# Antibody Fv design against a Sphingomonas DUF6894 domain-containing protein

Target, a DUF6894 domain-containing protein from Sphingomonas (possibly one domain of it): MIQIVDRQEQLLYEPAMPIFHIHIINQHSDCPDPEGHDLIDLEVARRVAIAGVREFLAHEIVKKGMLDLRGRVNIEDDEGVILASFPFDDAINVVGRAAV

Starting Fv (each chain numbered sequentially; H: marks heavy, L: light, and target residues have no prefix): VH: EVQLLESGGGLVQPGGSLRLSCGASGFTVRRHTMSWVRQAPQKGLEWVSGIKRKSGSTNYADSVKGRFTISRDNSRNTVYLQMNSLRAEDTAIYYCAKAYGALSLLFYLEYFEPWGQGTLVTVSS VL: DIVMTQSPDSLAVSLGERATINCKSSQSLLLFSPDDLLLAWYQQKPGQPPKVLISWGDYRLSGVPDRFSGSGSGTDFTLTINSLQAEDVAVYFCQQLLKSPPTFGQGTRLEIK

Co-folded model of the target and the binder:
Amino acid sequence: MIQIVDRQEQLLYEPAMPIFHIHIINQHSDCPDPEGHDLIDLEVARRVAIAGVREFLAHEIVKKGMLDLRGRVNIEDDEGVILASFPFDDAINVVGRAAV
Amino acid sequence: EVQLLESGGGLVQPGGSLRLSCGASGFTVRRHTMSWVRQAPQKGLEWVSGIKRKSGSTNYADSVKGRFTISRDNSRNTVYLQMNSLRAEDTAIYYCAKAYGALSLLFYLEYFEPWGQGTLVTVSS
Amino acid sequence: DIVMTQSPDSLAVSLGERATINCKSSQSLLLFSPDDLLLAWYQQKPGQPPKVLISWGDYRLSGVPDRFSGSGSGTDFTLTINSLQAEDVAVYFCQQLLKSPPTFGQGTRLEIK
């Protein structure tokens, strides 16, 4: 994000408490985030999103014995604009035998 | 400038009631998760209650459940804490704070910034 | 509830020296990565409300001097203040960011020696 100082940017800083929605999307179901979260900036939102994907995948392993990497996370603002999107693969590092 | 200002503290007898108010300026309380945190001289900081930004869902520390009620009035941009059946151990400075960083899926990740100046509640015979 | 225990309860450090404050949690605060430290540090100056300094164990918030840093692993965490300044006299609290309810350390009072 490039910070530009002018009158319009100062008005944009009135909601200087950004809200991020972290939606987890896979082949079978979604984990939407309709509530949204106060987070300092997009960098922090990316950290939270990675943690969320890891938790989601860990829950799937516990419940189903399955690691399904077909999915992504979208980070949106309160208006629904996608600010970042990355696949589940970006959140984890698979180590061991070549499973493919 | 973002500011929170608590009021309504005072001296009250055990079993009594008080309502704390937290007026906000520089942001809209309806858009943000808000909390009450208290600080007693010998017990440190204790989270008391929170109200979620969008859903308005409320939660409470076990020590205050059934006695305290958090609410908000969006037309006044104000958060309230209704405290009933007050006990000596409720004596503390009560802060209103805005919460950051909640993780709604699996874990509740919150820290608080900014805090108000606090209002003193003393529960004594 | 996760119990947060700080040490020492108080310390005195000379101006320009390094101050170190420790915080221990009753259970691991690592979620998935060694770099994901689910802890915040607060500074409370006399007569003032707390102010957050560091979130996520090592992320310094905007406007916080770079002499403040956080580190740690597992259940043991450290706030370090390099080159102590007079305005750093305060009580410092840690807070875990893993589970509800939010819980805080008992505080560490920092004074100038």
């Amino acid at each position: 994000m490039i910070q530009i100082v002018d009158r319009q940017e100062q008005l944009l800083y009135e909601p200087a408490m950004p809200i991020f929605h972290i939606h987890i999307i896979n082949q079978h179901s979604d984990c939407p985030d309709p509530e949204g979260h106060d987070l300092i900036d997009l960098e922090v939102a990316r950290r939270v999103a990675i943690a969320g994907v890891r938790e989601f995948l860990a829950h799937e392993i516990v419940k189903k014995g399955m690691l399904d990497l077909r999915g992504r996370v979208n980070i949106e603002d309160d208006e629904g604009v996608i600010l970042a999107s990355f696949p589940f693969d970006d959140a984890i590092n698979v180590v061991g035998r070549a499973a493919v | 400038e973002v500011q929170l200002l608590e009021s309504g503290g005072g001296l009250v007898q055990p079993g009594g009631s008080l309502r704390l108010s937290c007026g906000a300026s520089g942001f809209t309380v309806r858009r943000h998760t808000m909390s009450w945190v208290r600080q007693a001289p010998q017990k440190g900081l204790e989270w008391v209650s929170g109200i979620k930004r969008k859903s308005g869902s409320t939660n409470y520390a076990d020590s205050v459940k059934g006695r305290f009620t958090i609410s908000r009035d969006n037309s006044r941009n104000t958060v309230y804490l209704q405290m009933n059946s007050l006990r000596a151990e409720d004596t503390a400075i009560y802060y209103c704070a805005k919460a950051y960083g909640a993780l709604s899926l699996l874990f509740y990740l919150e820290y608080f910034e900014p805090w108000g100046q606090g209002t003193l509640v003393t529960v004594s015979s | 509830d996760i119990v947060m225990t700080q040490s020492p309860d108080s310390l005195a450090v000379s101006l320009g020296e390094r101050a170190t404050i420790n915080c221990k949690s009753s259970q691991s605060l690592l979620l998935f990565s060694p770099d994901d430290l689910l802890l915040a540090w607060y500074q409370q100056k006399p007569g003032q409300p707390p102010k957050v300094l560091i979130s996520w164990g090592d992320y310094r918030l905007s406007g916080v001097p770079d002499r403040f840093s956080g580190s740690g692993s597992g259940t043991d965490f450290t706030l370090t203040i390099n080159s102590l300044q007079a305005e750093d006299v305060a009580v410092y609290f840690c807070q875990q960011l893993l589970k509800s309810p939010p819980t805080f350390g008992q505080g560490t009072r920092l004074e100038i020696k």

The structures and binding effects described here, however plausible, were only predicted and never measured.

## Trial 1

The first replacement was H to R at position H:32, in CDR-H1. The histidine had rested against M17 and D38, hydrogen-bonding to the latter. Relative to the starting design, the change was predicted to benefit binding, and it became the working design.

H:R32 kept that packing, formed salt bridges with E14 and D38, and hydrogen-bonded to the M17 backbone. Its length and positive charge probably let it span both acidic residues, outweighing some lost CDR-H2 contacts.

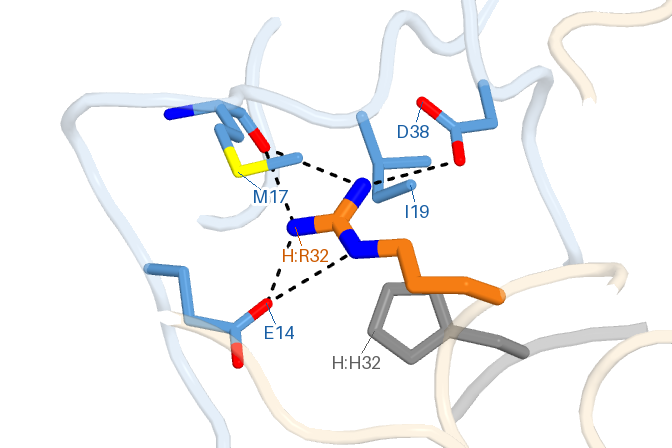
H to R at position H:32 near E14, M17 and D38, with the old side chain gray, the new one orange and target residues blue. Each close-up shows one of several predicted models, with close polar atoms joined by dashes; some don't hold up in repeat predictions, and the text doesn't count them.

## Trial 2

Next came G to R at position H:101, in CDR-H3, where glycine had made a backbone-to-backbone hydrogen bond with D38. The computed verdict was beneficial, and the replacement was kept.

H:R101 made only the same bond, while L:D36 lost its salt bridge with R54, so the contacts did not explain the gain. Removing a flexible glycine may have steadied the loop.

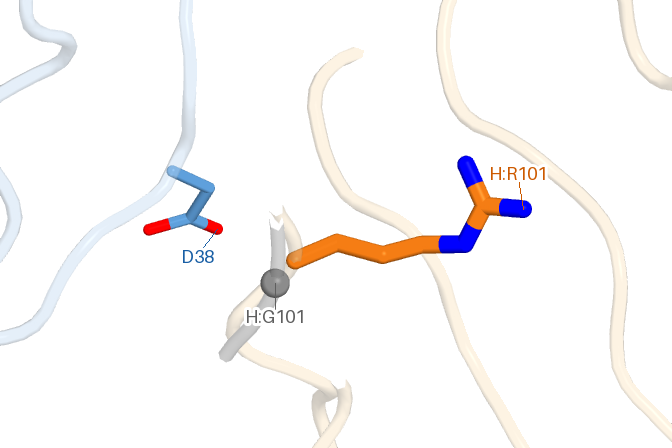
G to R at position H:101, beside D38.

## Trial 3

This trial combined R to V at position H:32, A to Q at position H:102 and W to M at position L:56. H:R32 had engaged E14, M17 and D38, H:A102 had touched H37 and V48, and L:W56 in CDR-L2 had lain against R47 and V48. Predicted affinity was far lower than for the working design, which was retained.

The variant could not be placed reliably on the target. Losing the arginine's charge, crowding the alanine's site or removing the broad tryptophan ring could each have contributed.

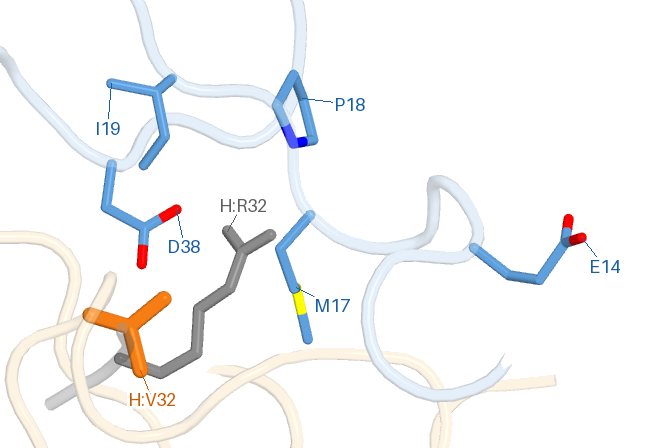
R to V at position H:32, with E14, M17 and D38.

## Trial 4

The replacements were R to G at position H:30, R to T at position H:101 and Y to F at position H:111. H:R30 had lacked a lasting contact, H:R101 had bonded to the D38 backbone, and H:Y111 had grazed I40 and V44. Together they made for a better predicted binder, and all three entered the working design.

H:G30 remained uninvolved, H:T101 preserved the backbone bond, and H:F111 settled against I40, while L:Y59 lost its packing with R47. A ring without a hydroxyl may have suited the nonpolar I40, but no single replacement could be credited.

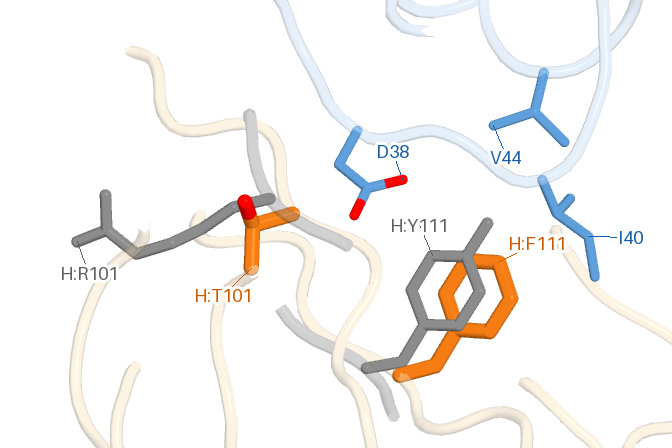
R to T at position H:101 and Y to F at position H:111, with D38, I40 and V44.

## Trial 5

This variant carried F to Y at position H:107, P to D at position L:34 and Y to L at position L:59. H:F107 had touched A51, L:P34 had made no stable contact, and L:Y59 had hydrogen-bonded to D41 while lying against D41, E43 and V44. The combination left expected affinity about as it was and was not adopted.

H:Y107 still met A51, and L:D34 found no partner. L:L59 gave up D41 but packed against E43, V44 and R47, perhaps an even trade.

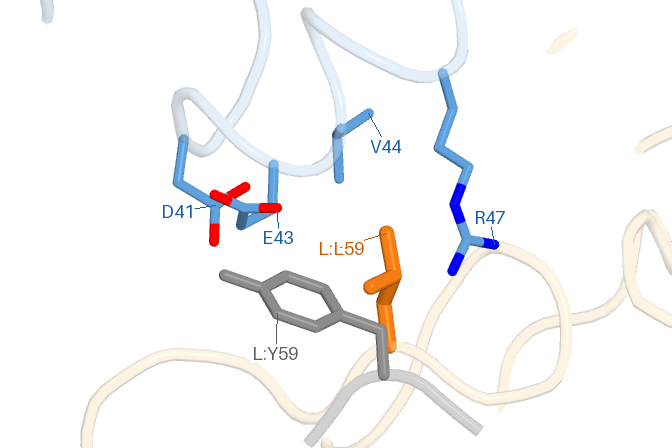
Y to L at position L:59, with D41, E43, V44 and R47.

## Trial 6

The replacements were F to L at position H:27, Y to P at position H:100 and L to K at position H:105. H:F27 had touched M17, H:Y100 had covered D38, L39 and I40, and H:L105 had met E55 through packing and a backbone hydrogen bond. The set was predicted to be highly detrimental to binding, so the working design stood.

No dependable bound structure emerged. Proline may have distorted CDR-H3 beside its backbone bond to D38, though the other replacements could also have been responsible.

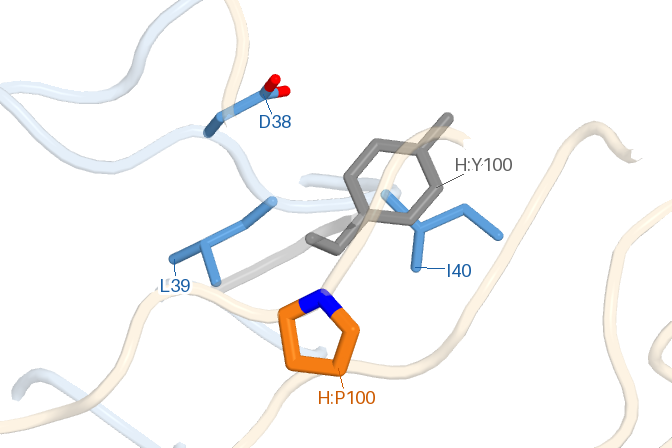
Y to P at position H:100, overlaid on the earlier design's pose, with D38, L39 and I40.

## Trial 7

P to D at position L:34 was tried alone, at a CDR-L1 site with no persistent target contact. The computed effect was inconsequential, and proline stayed.

The aspartate made no lasting contact either, so its charge probably sat too far away to matter.

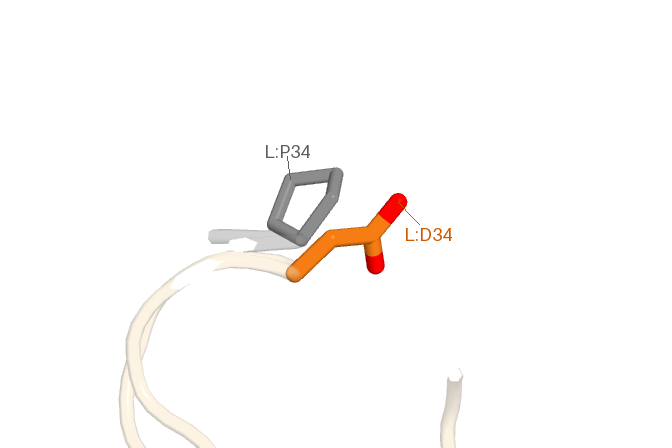
P to D at position L:34, with no target residue near enough to draw.

## Trial 8

Y to L at position L:59 was also tried alone, removing the CDR-L2 tyrosine that had contacted D41, E43 and V44. Modelled affinity was similar to that of the working design, which kept tyrosine.

Leucine again lay against E43, V44 and R47, and L:W56 gained a backbone hydrogen bond to R47. The bond to D41 therefore seemed dispensable, at least when other contacts replaced it.

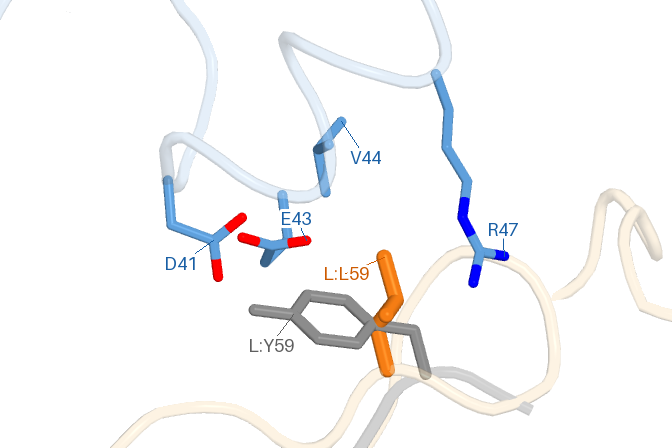
Y to L at position L:59, among D41, E43, V44 and R47.

## Trial 9

F to Y at position H:107 added a hydroxyl to the CDR-H3 ring resting on A51. This made for an essentially unchanged binder in the prediction and was not carried forward.

Tyrosine kept the A51 contact, suggesting that either ring suited this helical surface. H:L105 lost its packing against E55 at no evident cost.

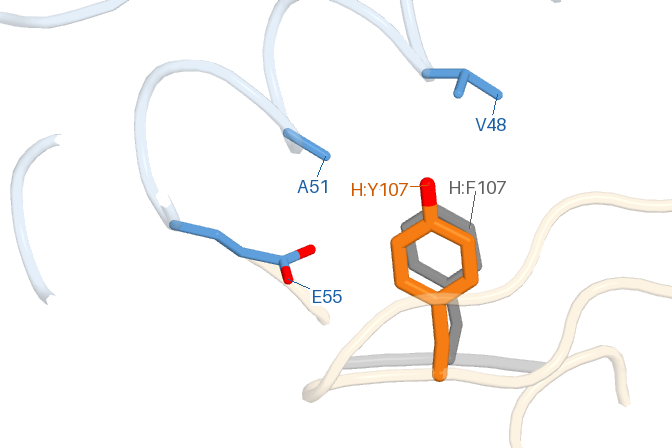
F to Y at position H:107, with V48, A51 and E55.

## Trial 10

Y to H at position L:59 put a smaller ring where tyrosine had met D41, E43 and V44. It left predicted affinity much the same, and the working design was unchanged.

Histidine kept the D41 hydrogen bond and the packing against D41 and E43, but not V44. The site apparently tolerated a smaller polar residue.

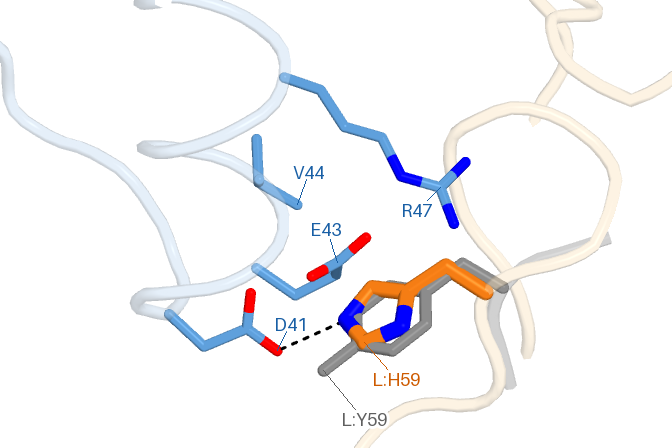
Y to H at position L:59, with D41, E43, V44 and R47.

## Trial 11

The replacement was K to R at position H:98, in CDR-H3. Lysine had packed against M17 and formed a salt bridge with D38. The change was predicted to be strongly detrimental relative to the working design, and lysine was retained.

Arginine kept the salt bridge but lost M17. H:F27 also left M17, and both H:T28 and H:R32 lost their bonds to E14. Despite its identical charge, the bulkier tip probably disturbed the neighbouring CDR-H1.

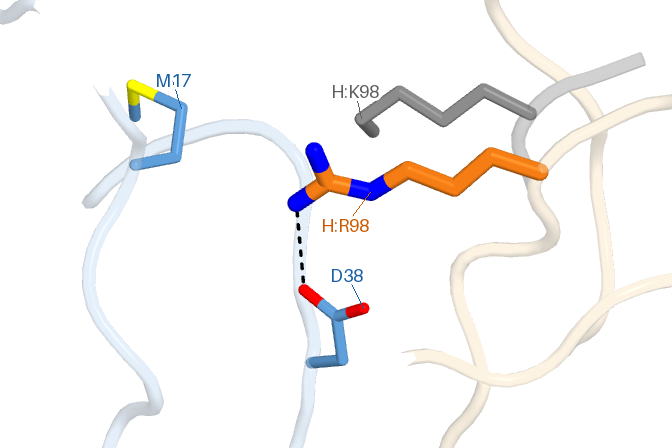
K to R at position H:98, with M17 and D38.

## Trial 12

This trial combined F to N at position H:27, Y to I at position H:100 and T to S at position H:101. The old residues had contacted M17, the D38 to I40 stretch and the D38 backbone, respectively. The computed verdict was severely detrimental, and none was kept.

H:I100 and H:S101 preserved their predecessors' contacts, but H:N27 no longer held M17, and the bonds to E14 disappeared. Losing nonpolar cover for the methionine was a plausible cause, though it was not isolated.

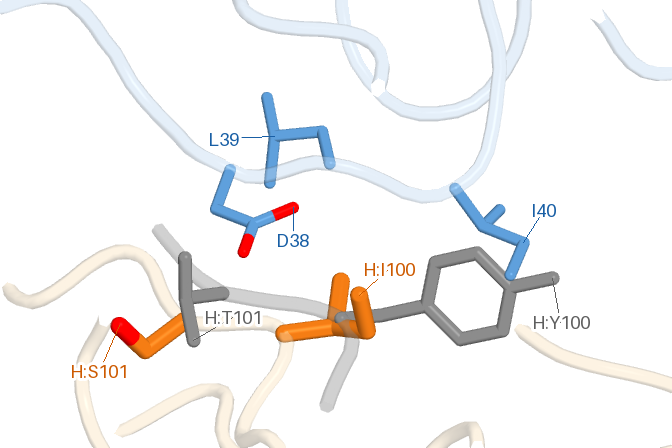
Y to I at position H:100 and T to S at position H:101, with D38, L39 and I40.

## Trial 13

The replacements were R to H at position H:32, F to Y at position H:107 and F to Y at position H:111. H:R32 had engaged E14, M17 and D38, while the phenylalanines had touched A51 and I40, respectively. Expected affinity was lower than for the working design, which stood.

Histidine still met M17 and D38 but formed neither salt bridge. H:Y107 only brushed V48, A51 and E55, and H:Y111 stayed on I40. Given trials 1 and 9, losing the arginine seemed the likeliest cause, although H:Y111 may have contributed.

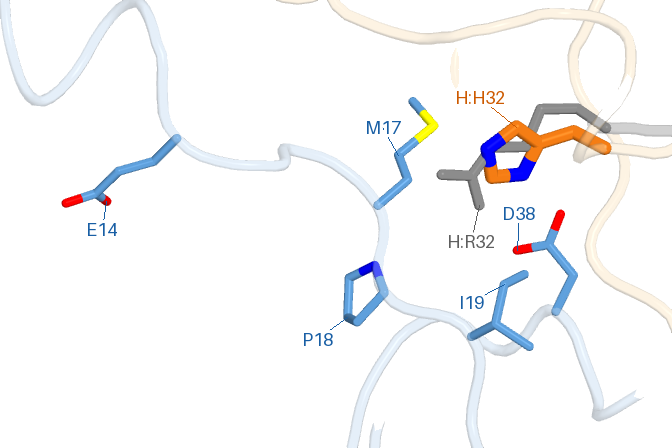
R to H at position H:32, with E14, M17 and D38.

## Trial 14

Y to W at position L:59 enlarged the ring that had contacted D41, E43 and V44. It made for a worse predicted binder and was dropped.

Tryptophan made the same contacts with D41 and E43 as the tolerated histidine, so these did not explain the decline. Its bulk may have been harder to accommodate.

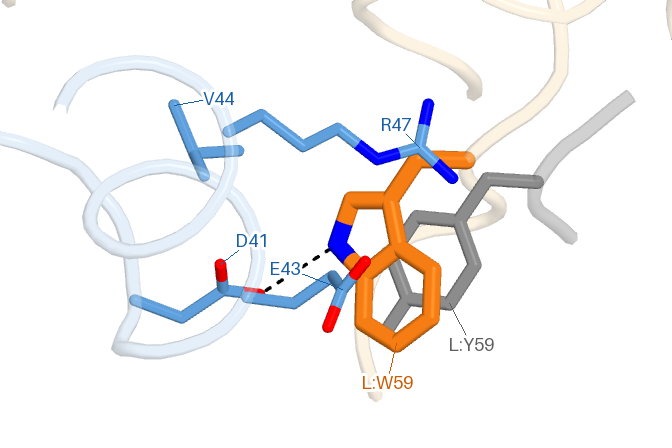
Y to W at position L:59, with D41, E43, V44 and R47.

## Trial 15

This variant carried R to F at position H:32, T to Y at position H:101 and D to N at position L:58. H:R32 had formed salt bridges with E14 and D38, H:T101 had bonded to the D38 backbone, and L:D58 had paired with R47. The combination greatly weakened modelled affinity and was not adopted.

H:F32 merely packed against M17, I19 and D38, H:Y101 kept the backbone bond, and L:N58 scarcely reached R47. Removing charge pairs on both chains probably mattered, but the effects could not be separated.

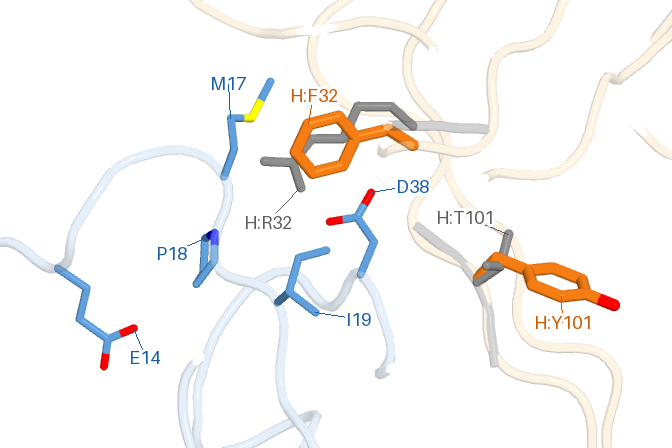
R to F at position H:32 and T to Y at position H:101, with E14, M17, I19 and D38.

## Final design

The best design came from trial 4, carried H:G30, H:R32, H:T101 and H:F111, and was predicted to bind far better than the start. Its modelled interface was moderately confident.

Final sequence: VH: EVQLLESGGGLVQPGGSLRLSCGASGFTVGRRTMSWVRQAPQKGLEWVSGIKRKSGSTNYADSVKGRFTISRDNSRNTVYLQMNSLRAEDTAIYYCAKAYTALSLLFYLEFFEPWGQGTLVTVSS VL: DIVMTQSPDSLAVSLGERATINCKSSQSLLLFSPDDLLLAWYQQKPGQPPKVLISWGDYRLSGVPDRFSGSGSGTDFTLTINSLQAEDVAVYFCQQLLKSPPTFGQGTRLEIK

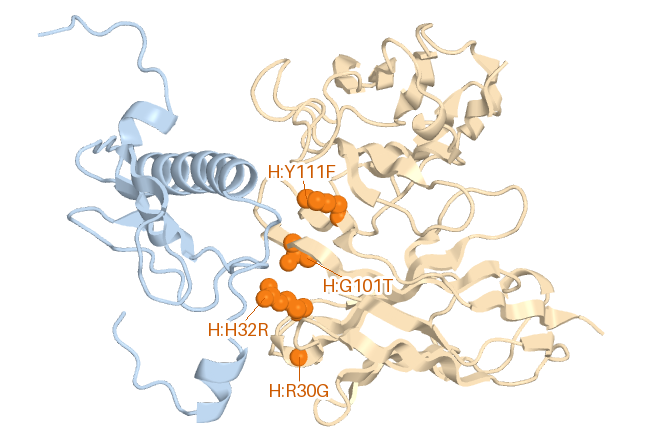
The final complex, with the target pale blue, the binder pale orange and side chains differing from the start as orange spheres.

## What the predictions favored

The predictions favored positive charge facing the target's acidic loops: arginine at H:32 for E14 and D38, and specifically lysine at H:98 for D38 and M17. The best design surrounded these with aromatic packing, H:F27 on M17 and H:Y100 and H:F111 on I40. H:101 bonded to D38 through its backbone and apparently benefited from having a side chain. On the helix, L:W56 and L:D58 engaged R47, although neither was changed alone.

Tyrosine at H:107, aspartate at L:34 and leucine or histidine at L:59 were tolerated. The predictions disfavored arginine at H:98, tryptophan at L:59, and every combination that removed H:R32 or replaced both H:F27 and H:Y100.